The target was an SH3 domain-containing protein from Sphingomonadales, and the sequence used may represent a single domain of it.

Target sequence: MTAPPQSFMLCGPTAKKAHATLPARGDLAHIGLAGIIFAPYYAIPMPHRARKGSTISVAADPEAAACGQLAASDVFDVLDIAGDWAWGGTPCGQTGYVPAALLEPLS

The binder was an antibody Fv, with its heavy and light chains each numbered sequentially as shown.

Starting design: VH: DVQLQESGPSLVKPSQTLSLTCSVTGDSISTGRWSWIRKFPGNRLEYMGYVDLYDYTFYNPSLKSRISITRDTSKNQYYLDLNSVTTEDTATYYCANQQKNYWGQGTLVTVSA VL: DIVLTQSPATLSVTPGNSVSLSCRASQSIGNFLHWYQQKSHESPRLLIKAASTRISGIPSRFSGSGSGTDFTLSINSVETEDFGMYFCQQIFDLNRTFGGGTKLEIK

Folding the sequences together gives this model.
């Protein structure tokens, strides 16, 4: 009934930009979640583009488990940059850490 | 204790497919990233690629369509197939999981007519 | 491709002296670099992850520093067990390339 999942970012067919799929972690959430969930801080997403393929990781550790993938040229919405890591999500709801230097701001 | 053990032929003829097995004991391959790495004569290391818990793969572009990495979770094994080998593929082949810092002891494969 | 250039190719040292091994990346890779030791007939042994984080069980005489393109592995007061090959590996992108290695040998 739905077509096979095909997307520019290899997202599933039910991927959505609803509030439930916006990035959140214990200390920081997407600004769209303000008033919906409690977080110590909220951030406005800053769109970036991956220069190379990368794993999206569950933690800021190069050997952490993968929770997604980025291809070269994929969009990653950055909510935090700390040291060598960016945290954020893809438009279709994959959330995690990516090497910050791998990303370039969209202009 | 976790052990990774490479097995397969030690001699392969040019143009054939090199096929290796990594047998894992003491942990499950159903999660994580499971890699192949090789060491050429002259001590140069090359990352070949991996297969992960979703059967997603990455392959070194230098190996392109010649390489295939697969797994069989029921046997707790993962595999390397390298097609159309030449003498330049002579190397010690390691299986590894860098997330958990597991390494096999390596197996020397010689490609020779 | 990210190229890692290690220098020197060979380093002769008297036990008790200190040494520094260089790894230079062809592009910025943040702190996404591992250091390995490999002795004859052994598998690679991870010493330092993420440029500067020493692995549990690695002696404190080993330390890593640097970020971006220039990285250093330092060994203070080299012991006879330290002789062998040392490799850097970039883990910035999915193609986790290695440097050419430095051989540490007794003077």
């Amino acid at each position: 009934m739905t077509a096979p999942p095909q997307s520019f970012m290899l997202c599933g067919p039910t991927a959505k930009k609803a509030h439930a799929t916006l990035p959140a972690r214990g200390d920081l959430a997407h600004i769209g979640l303000a008033g919906i969930i409690f977080a110590p801080y909220y951030a406005i997403p800053m769109p970036h583009r991956a220069r190379k393929g990368s794993t999206i990781s569950v933690a800021a550790d190069p050997e952490a488990a993968a929770c997604g993938q980025l291809a070269a040229s994929d969009v990653f919405d950055v909510l935090d940059i700390a040291g060598d890591w960016a945290w954020g999500g893809t438009p279709c709801g994959q959330t995690g850490y990516v090497p910050a230097a791998l990303l370039e701001p969209l202009s | 204790d976790v052990q990774l053990q490479e097995s397969g032929p030690s001699l392969v003829k040019p143009s054939q497919t090199l096929s290796l097995t990594c047998s894992v004991t003491g942990d499950s391959i159903s999660t994580g990233r499971w890699s192949w790495i090789r060491k050429f004569p002259g001590n140069r290391l090359e990352y070949m690629g991996y297969v992960d818990l979703y059967d997603y793969t990455f392959y070194n572009p230098s190996l392109k369509s010649r390489i295939s990495i697969t797994r069989d979770t029921s046997k707790n094994q993962y595999y390397l197939d390298l097609n159309s080998v030449t003498t330049e593929d002579t190397a010690t082949y390691y299986c590894a999981n860098q997330q958990k810092n597991y390494w096999g002891q390596g197996t020397l494969v010689t490609v020779s007519a | 491709d990210i190229v890692l250039t290690q220098s020197p190719a060979t380093l002769s040292v008297t036990p008790g002296n200190s040494v520094s091994l260089s790894c230079r990346a062809s592009q910025s890779i943040g702190n996404f670099l591992h250091w390995y030791q490999q002795k004859s007939h052994e598998s690679p042994r991870l010493l330092i992850k993420a440029a500067s984080t020493r692995i549990s069980g690695i002696p404190s005489r080993f330390s890593g520093s640097g970020s971006g393109t220039d990285f250093t592995l330092s060994i203070n007061s080299v012991e006879t067990e330290d002789f062998g090959m040392y490799f850097c590996q970039q883990i910035f992108d999915l193609n986790r390339t290695f440097g050419g290695g430095t051989k540490l040998e007794i003077k």

The target site combined an acidic loop running through Asp61, Pro62 and Glu63, a largely nonpolar surface formed by Trp85, Pro99, Ala101 and Leu102, and a stretch from Lys52 to Ser54. Asp84 and Gln69 offered further polar contacts. Every structure and verdict here came from computation, with no affinity ever measured. Each variant was compared with the baseline, meaning the best design up to that point.

The first variant was light F92Y, in CDR-L3, where Phe92 rested against the target's Pro99, Ala101 and Leu102. It was predicted to be severely damaging. No reliable binding pose emerged, so there were no new contacts to inspect. Tyrosine adds only a hydroxyl, and a plausible inference was that this nonpolar patch had neither room nor a partner for it.

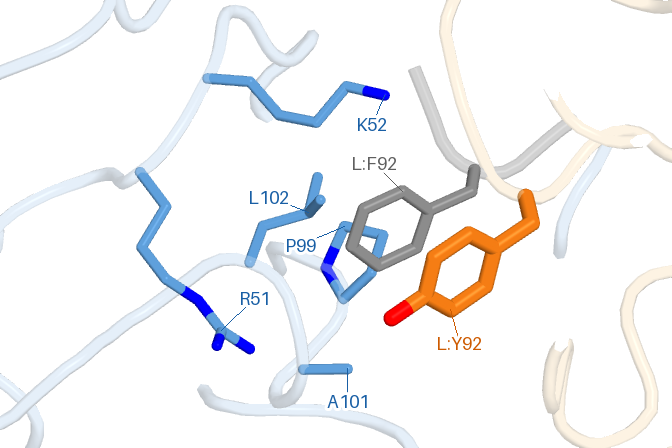
Light F92Y near target Pro99, Ala101 and Leu102, with the old side chain gray, the new one orange and target residues blue. Here and below, any dashes link polar atoms that lie close in one sampled model; some don't hold up in repeat predictions, and the text doesn't count them.

Light F92S put a small polar residue in place of the same ring on Pro99, Ala101 and Leu102. This swap was also predicted to be highly damaging, and the complex could not be modelled with confidence. Serine was probably too short and too polar to cover the patch.

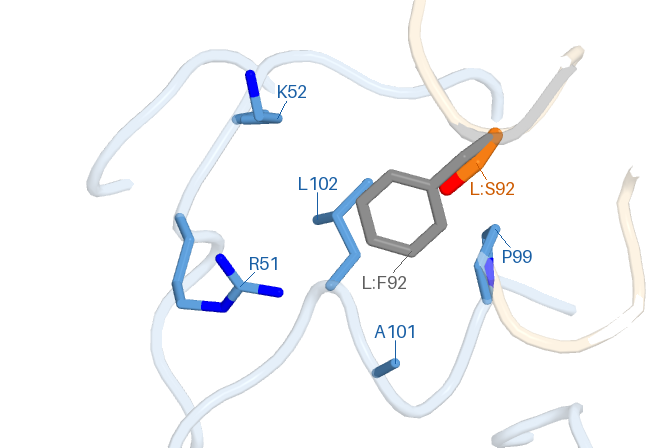
Light F92S laid onto the baseline's pose, near target Pro99, Ala101 and Leu102.

Next came heavy Y56N with light F32K + I91V + F92W. Heavy Tyr56 had leaned on target Gln69. On the light chain, Phe32 lay against Pro62, Asp84, Trp85 and Pro99, Ile91 touched Pro62, and Phe92 covered its nonpolar patch. The combination was predicted to be very damaging and gave no dependable pose. A charged lysine among nonpolar rings or an oversized tryptophan could have been responsible, but no individual swap could be blamed.

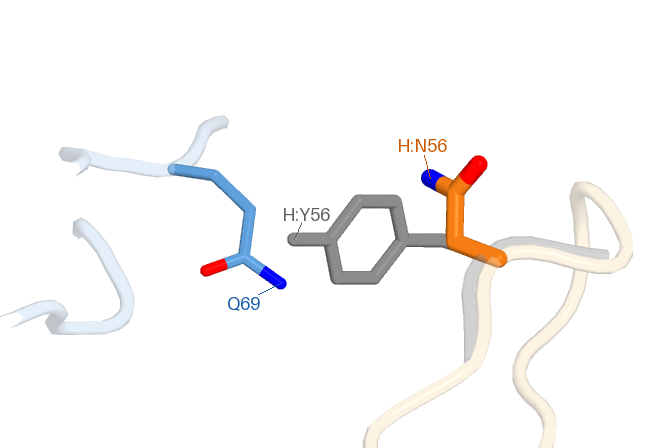
Heavy Y56N laid onto the baseline's pose, beside target Gln69.

Another variant joined heavy Y50L to light F32H + H34N + F92I. Heavy Tyr50 had hydrogen-bonded to Gln69, light His34 both touched and hydrogen-bonded to Glu63, and the phenylalanines spanned the surface from Pro62 to Leu102. Together the swaps were predicted to be strongly damaging. With the pose uncertain, the cause stayed open, though disturbing polar and nonpolar contacts at once may have left too little to position the Fv.

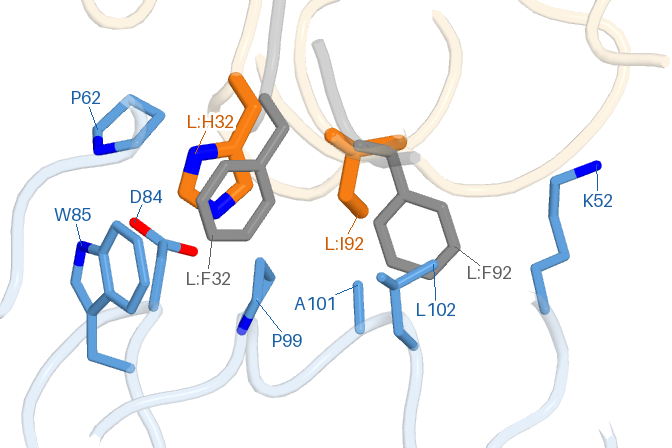
Light F32H + F92I with target Pro62, Asp84, Trp85, Pro99, Ala101 and Leu102.

Light I91V was then tried alone, trimming a methyl group from the CDR-L3 residue that touched target Pro62. The swap was predicted to be highly advantageous and became the baseline. Val91 kept that contact and light His34 now reached Pro62 as well, although light Arg96 lost its hydrogen bond to the proline's backbone. The smaller side chain may have let the target loop settle more snugly, but these modest shifts did not fully explain so large a gain.

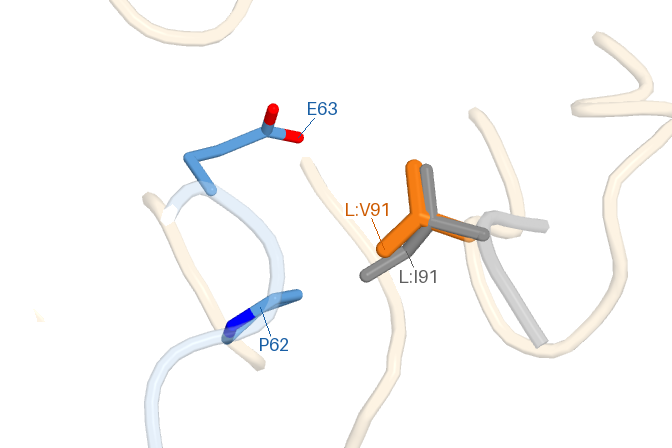
Light I91V beside target Pro62 and Glu63.

Light L94S replaced a CDR-L3 leucine that lay along target Gly53 and Ser54. It was predicted to be badly damaging. Ser94 did hydrogen-bond to the Gly53 backbone, through both its side chain and its main chain, but the leucine's packing was gone. Exposed hydrogen bonds must compete with water, and these apparently could not repay the lost nonpolar cover.

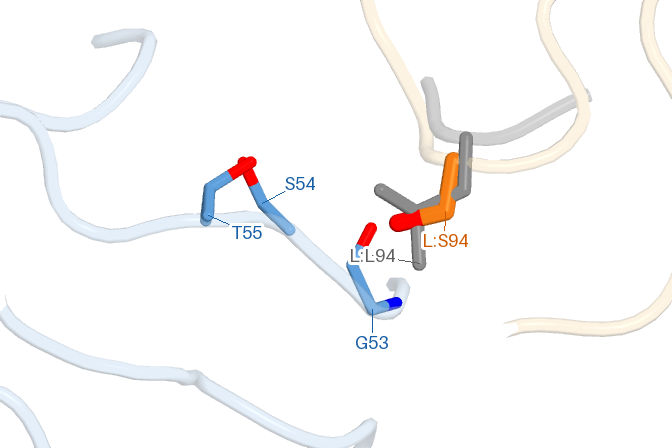
Light L94S along target Gly53, Ser54 and Thr55.

With light V91S, the valine against target Pro62 gave way to a smaller, polar residue. The predicted effect was severely damaging, and no trustworthy pose remained. A proline ring offers a hydroxyl little, which suggested that position 91 needed to be nonpolar as well as compact.

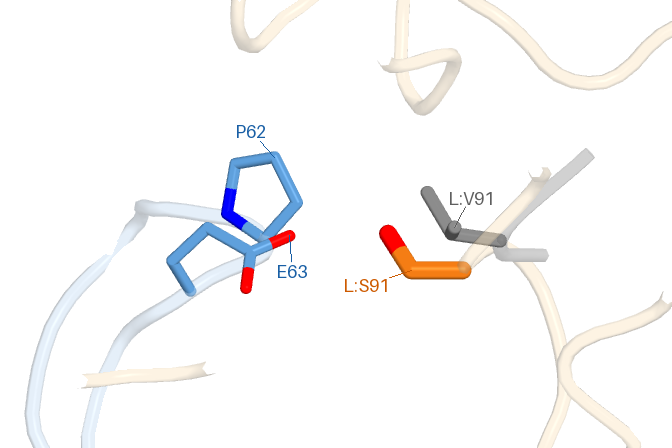
Light V91S beside target Pro62 and Glu63.

Heavy Y56R + Y59T were combined with light F32I + F92Y. Heavy Tyr56 had touched Gln69 and Tyr59 had no consistent target contact, while light Phe32 and Phe92 met the surfaces around Trp85 and Leu102, respectively. This set was predicted to be very damaging, with no reliable placement of the Fv. F92Y had been harmful alone and might have sufficed, so little could be learned about its companions.

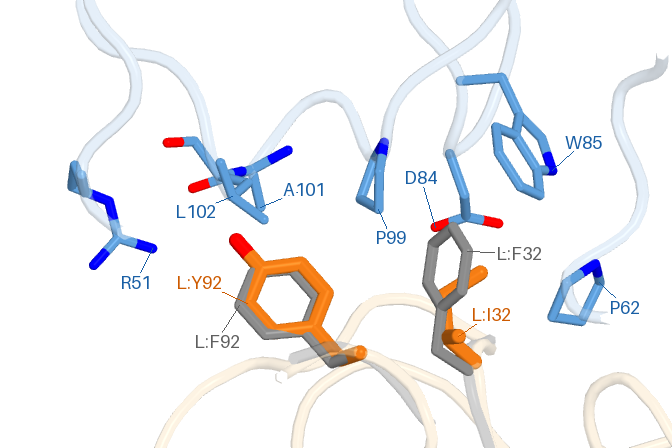
Light F32I + F92Y laid onto the baseline's pose, near target Pro62, Asp84, Trp85, Pro99, Ala101 and Leu102.

The next variant paired heavy Y50F with light F32I + V91L + R96K. Heavy Tyr50 made no stable contact in this baseline, whereas light Phe32 and Val91 both met Pro62 and light Arg96 formed a salt bridge with Glu63. The result was predicted to be strongly damaging, and the modelled pose was unreliable. All the light swaps altered residues facing the same short loop, so its fit may have been spoiled despite the conservative chemistry.

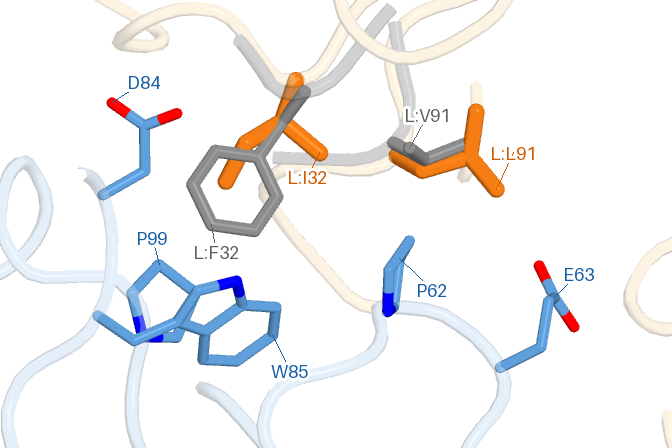
Light F32I + V91L with target Pro62, Glu63, Asp84, Trp85 and Pro99.

Heavy F58N accompanied light Q27E + G30M + F92I. Heavy Phe58 had no lasting contact, light Gln27 grazed Arg51 and Lys52, light Gly30 brushed Asp84, and light Phe92 sat on Pro99, Ala101 and Leu102. The variant was predicted to be damaging, though less drastically. In a shifted pose, Asn58 touched Thr55, Glu27 formed salt bridges with Arg51 and Lys52, and Met30 reached Asp84 and Ala101. Heavy Arg33 also engaged the acidic loop. However, Ile92 missed Ala101, heavy Tyr56 left Gln69, heavy Gln99 lost its hydrogen bond to Ala64, and light Ala50 left Pro62. The additions seemed not to make up for the disturbed packing.

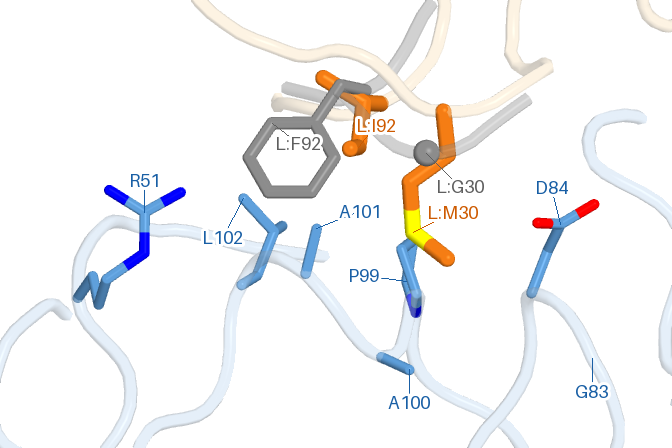
Light F92I + G30M near target Asp84, Pro99, Ala101 and Leu102.

Light D93Y exchanged the CDR-L3 aspartate that lay against target Lys52 and formed a salt bridge with it. This was predicted to be highly damaging and yielded no credible pose. Losing the charge pair was a likely reason, although the ring's bulk could also have interfered.

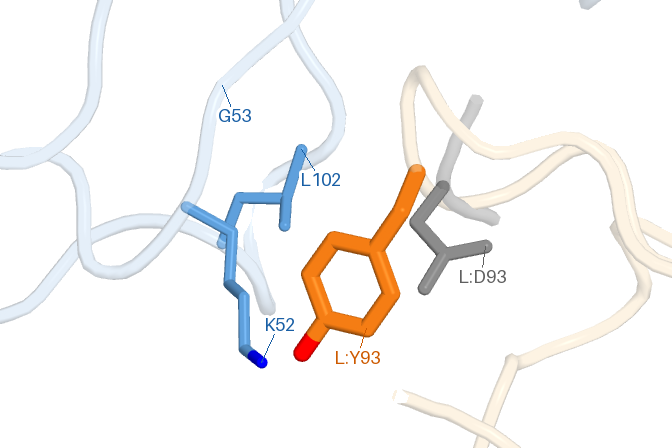
Light D93Y near target Lys52, Gly53 and Leu102.

Light F92L returned to the phenylalanine on Pro99, Ala101 and Leu102. It was predicted to be advantageous and was carried forward alongside I91V. Leu92 retained the whole patch, and light Arg96 recovered its hydrogen bond to the Pro62 backbone. The patch evidently did not require an aromatic ring, and leucine may have fitted more easily while staying nonpolar and, unlike isoleucine in the earlier combination, reaching Ala101.

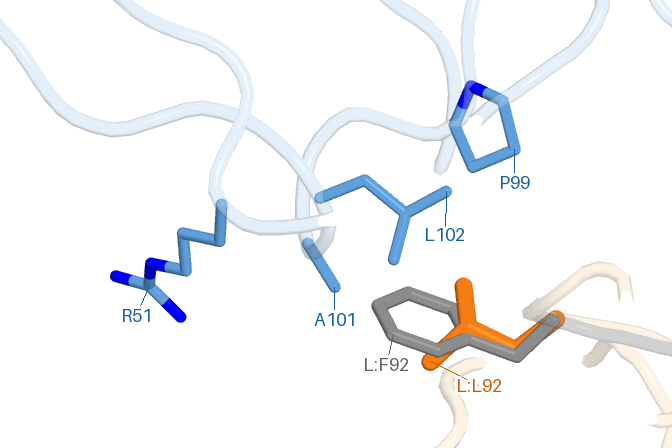
Light F92L against target Pro99, Ala101 and Leu102.

Heavy Y50T + D52L + Y56N, all in CDR-H2, came with light N31G. Heavy Tyr50 had only skimmed Thr55 and Gln69, Asp52 skimmed Gln69, and Tyr56 rested on it. Light Asn31 touched Asp84 and hydrogen-bonded to it through the main chain. The set was predicted to be advantageous and formed the new baseline. Thr50 made no regular contact, Leu52 still only grazed Gln69, Asn56 kept the Gln69 packing, and Gly31 preserved the main-chain bond. The pose moved, with heavy Arg33 hydrogen-bonding to the backbone of Pro62 and Ala64 and heavy Leu53 meeting Cys67, while heavy Gln99 gave up its packing on Glu63 and its hydrogen bond to Ala64. Shedding the tyrosine rings may have let the heavy chain reseat, though no swap was isolated.

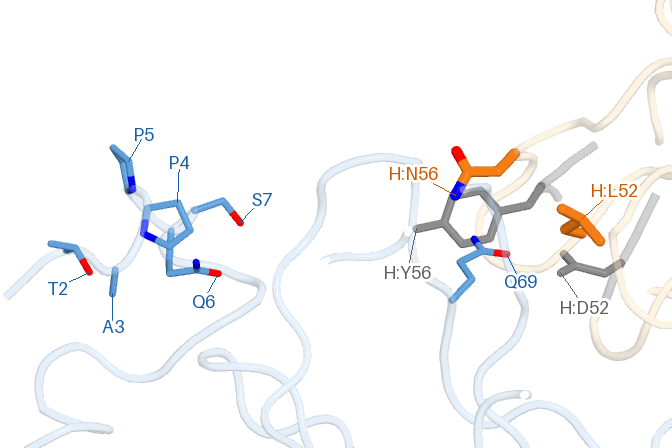
Heavy Y56N + D52L with target Gln69 and the stretch from Thr2 to Ser7.

Heavy L52T was tested with light G30L + D93S + L94I. Heavy Leu52 and light Gly30 had lightly brushed Gln69 and Asp84, respectively, while light Asp93 paired with Lys52 and light Leu94 covered Gly53 and Ser54. The combination was predicted to be severely damaging. Thr52 hydrogen-bonded to the Ala66 backbone, Leu30 reached Asp84 and Ala101, and Ile94 kept the leucine's contacts, but Ser93 let go of Lys52. As the pose shifted, heavy Arg33 lost its salt bridge to Glu63, and heavy Leu53 and Asn56 lost their hold on Gln69. The broken charge pairs were plausible causes, consistent with D93Y.

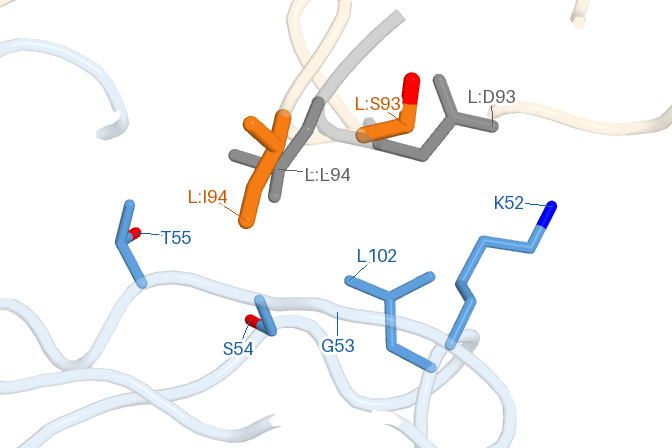
Light L94I + D93S near target Lys52, Gly53 and Ser54.

Heavy R33K altered the CDR-H1 arginine that formed a salt bridge with Glu63 and hydrogen-bonded to the backbone of Pro62 and Ala64. The swap was predicted to be tolerated, with essentially no change, and the baseline stayed. Lys33 made only glancing contact with Thr55, Pro62 and Ala64. The contacts did not explain why the loss cost so little, although a positive charge near the acidic loop may have been enough.

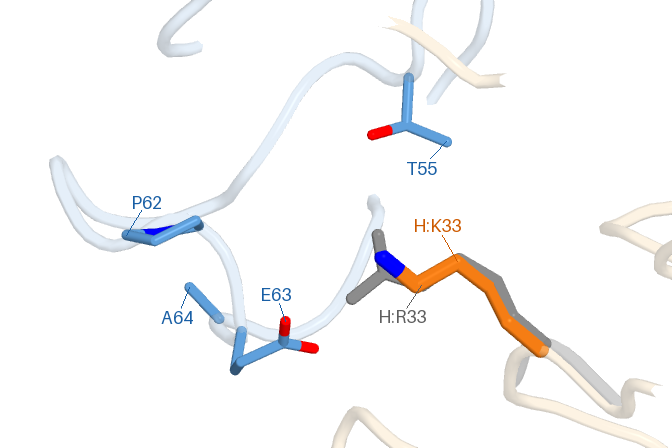
Heavy R33K near target Thr55, Pro62, Glu63 and Ala64.

The best design overall carried heavy Y50T + D52L + Y56N and light N31G + I91V + F92L. It was predicted to be far better than the start, with a confidently modelled interface.

Final design: VH: DVQLQESGPSLVKPSQTLSLTCSVTGDSISTGRWSWIRKFPGNRLEYMGTVLLYDNTFYNPSLKSRISITRDTSKNQYYLDLNSVTTEDTATYYCANQQKNYWGQGTLVTVSA VL: DIVLTQSPATLSVTPGNSVSLSCRASQSIGGFLHWYQQKSHESPRLLIKAASTRISGIPSRFSGSGSGTDFTLSINSVETEDFGMYFCQQVLDLNRTFGGGTKLEIK

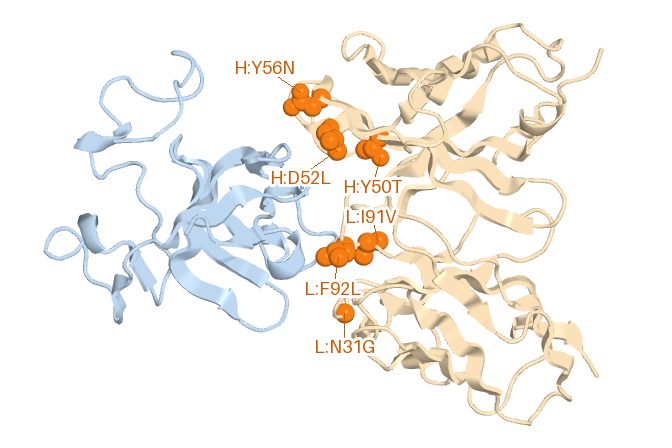
The final complex, with the target pale blue, the binder pale orange and side chains that differ from the start as orange spheres.

Overall, the predictions favored a binder built around a closely fitted CDR-L3. That meant a compact nonpolar valine at light 91 against target Pro62, leucine at light 92 on Pro99, Ala101 and Leu102, aspartate at light 93 facing Lys52, and leucine at light 94 along Gly53 and Ser54. Light Phe32 on the Trp85 surface and light His34 and Arg96 at Glu63 appeared worth keeping, although they were only changed in combinations, and light Lys49 supplied a salt bridge to Asp61. The heavy chain seemed more forgiving, accepting arginine or lysine at 33 and a less aromatic CDR-H2 that brought Leu53 against Ala66, Cys67 and Gly68. The predictions disfavored serine at light 91, 92 or 94, tyrosine at light 92 or 93, and trading established packing or the Lys52 salt bridge for new contacts at the rim.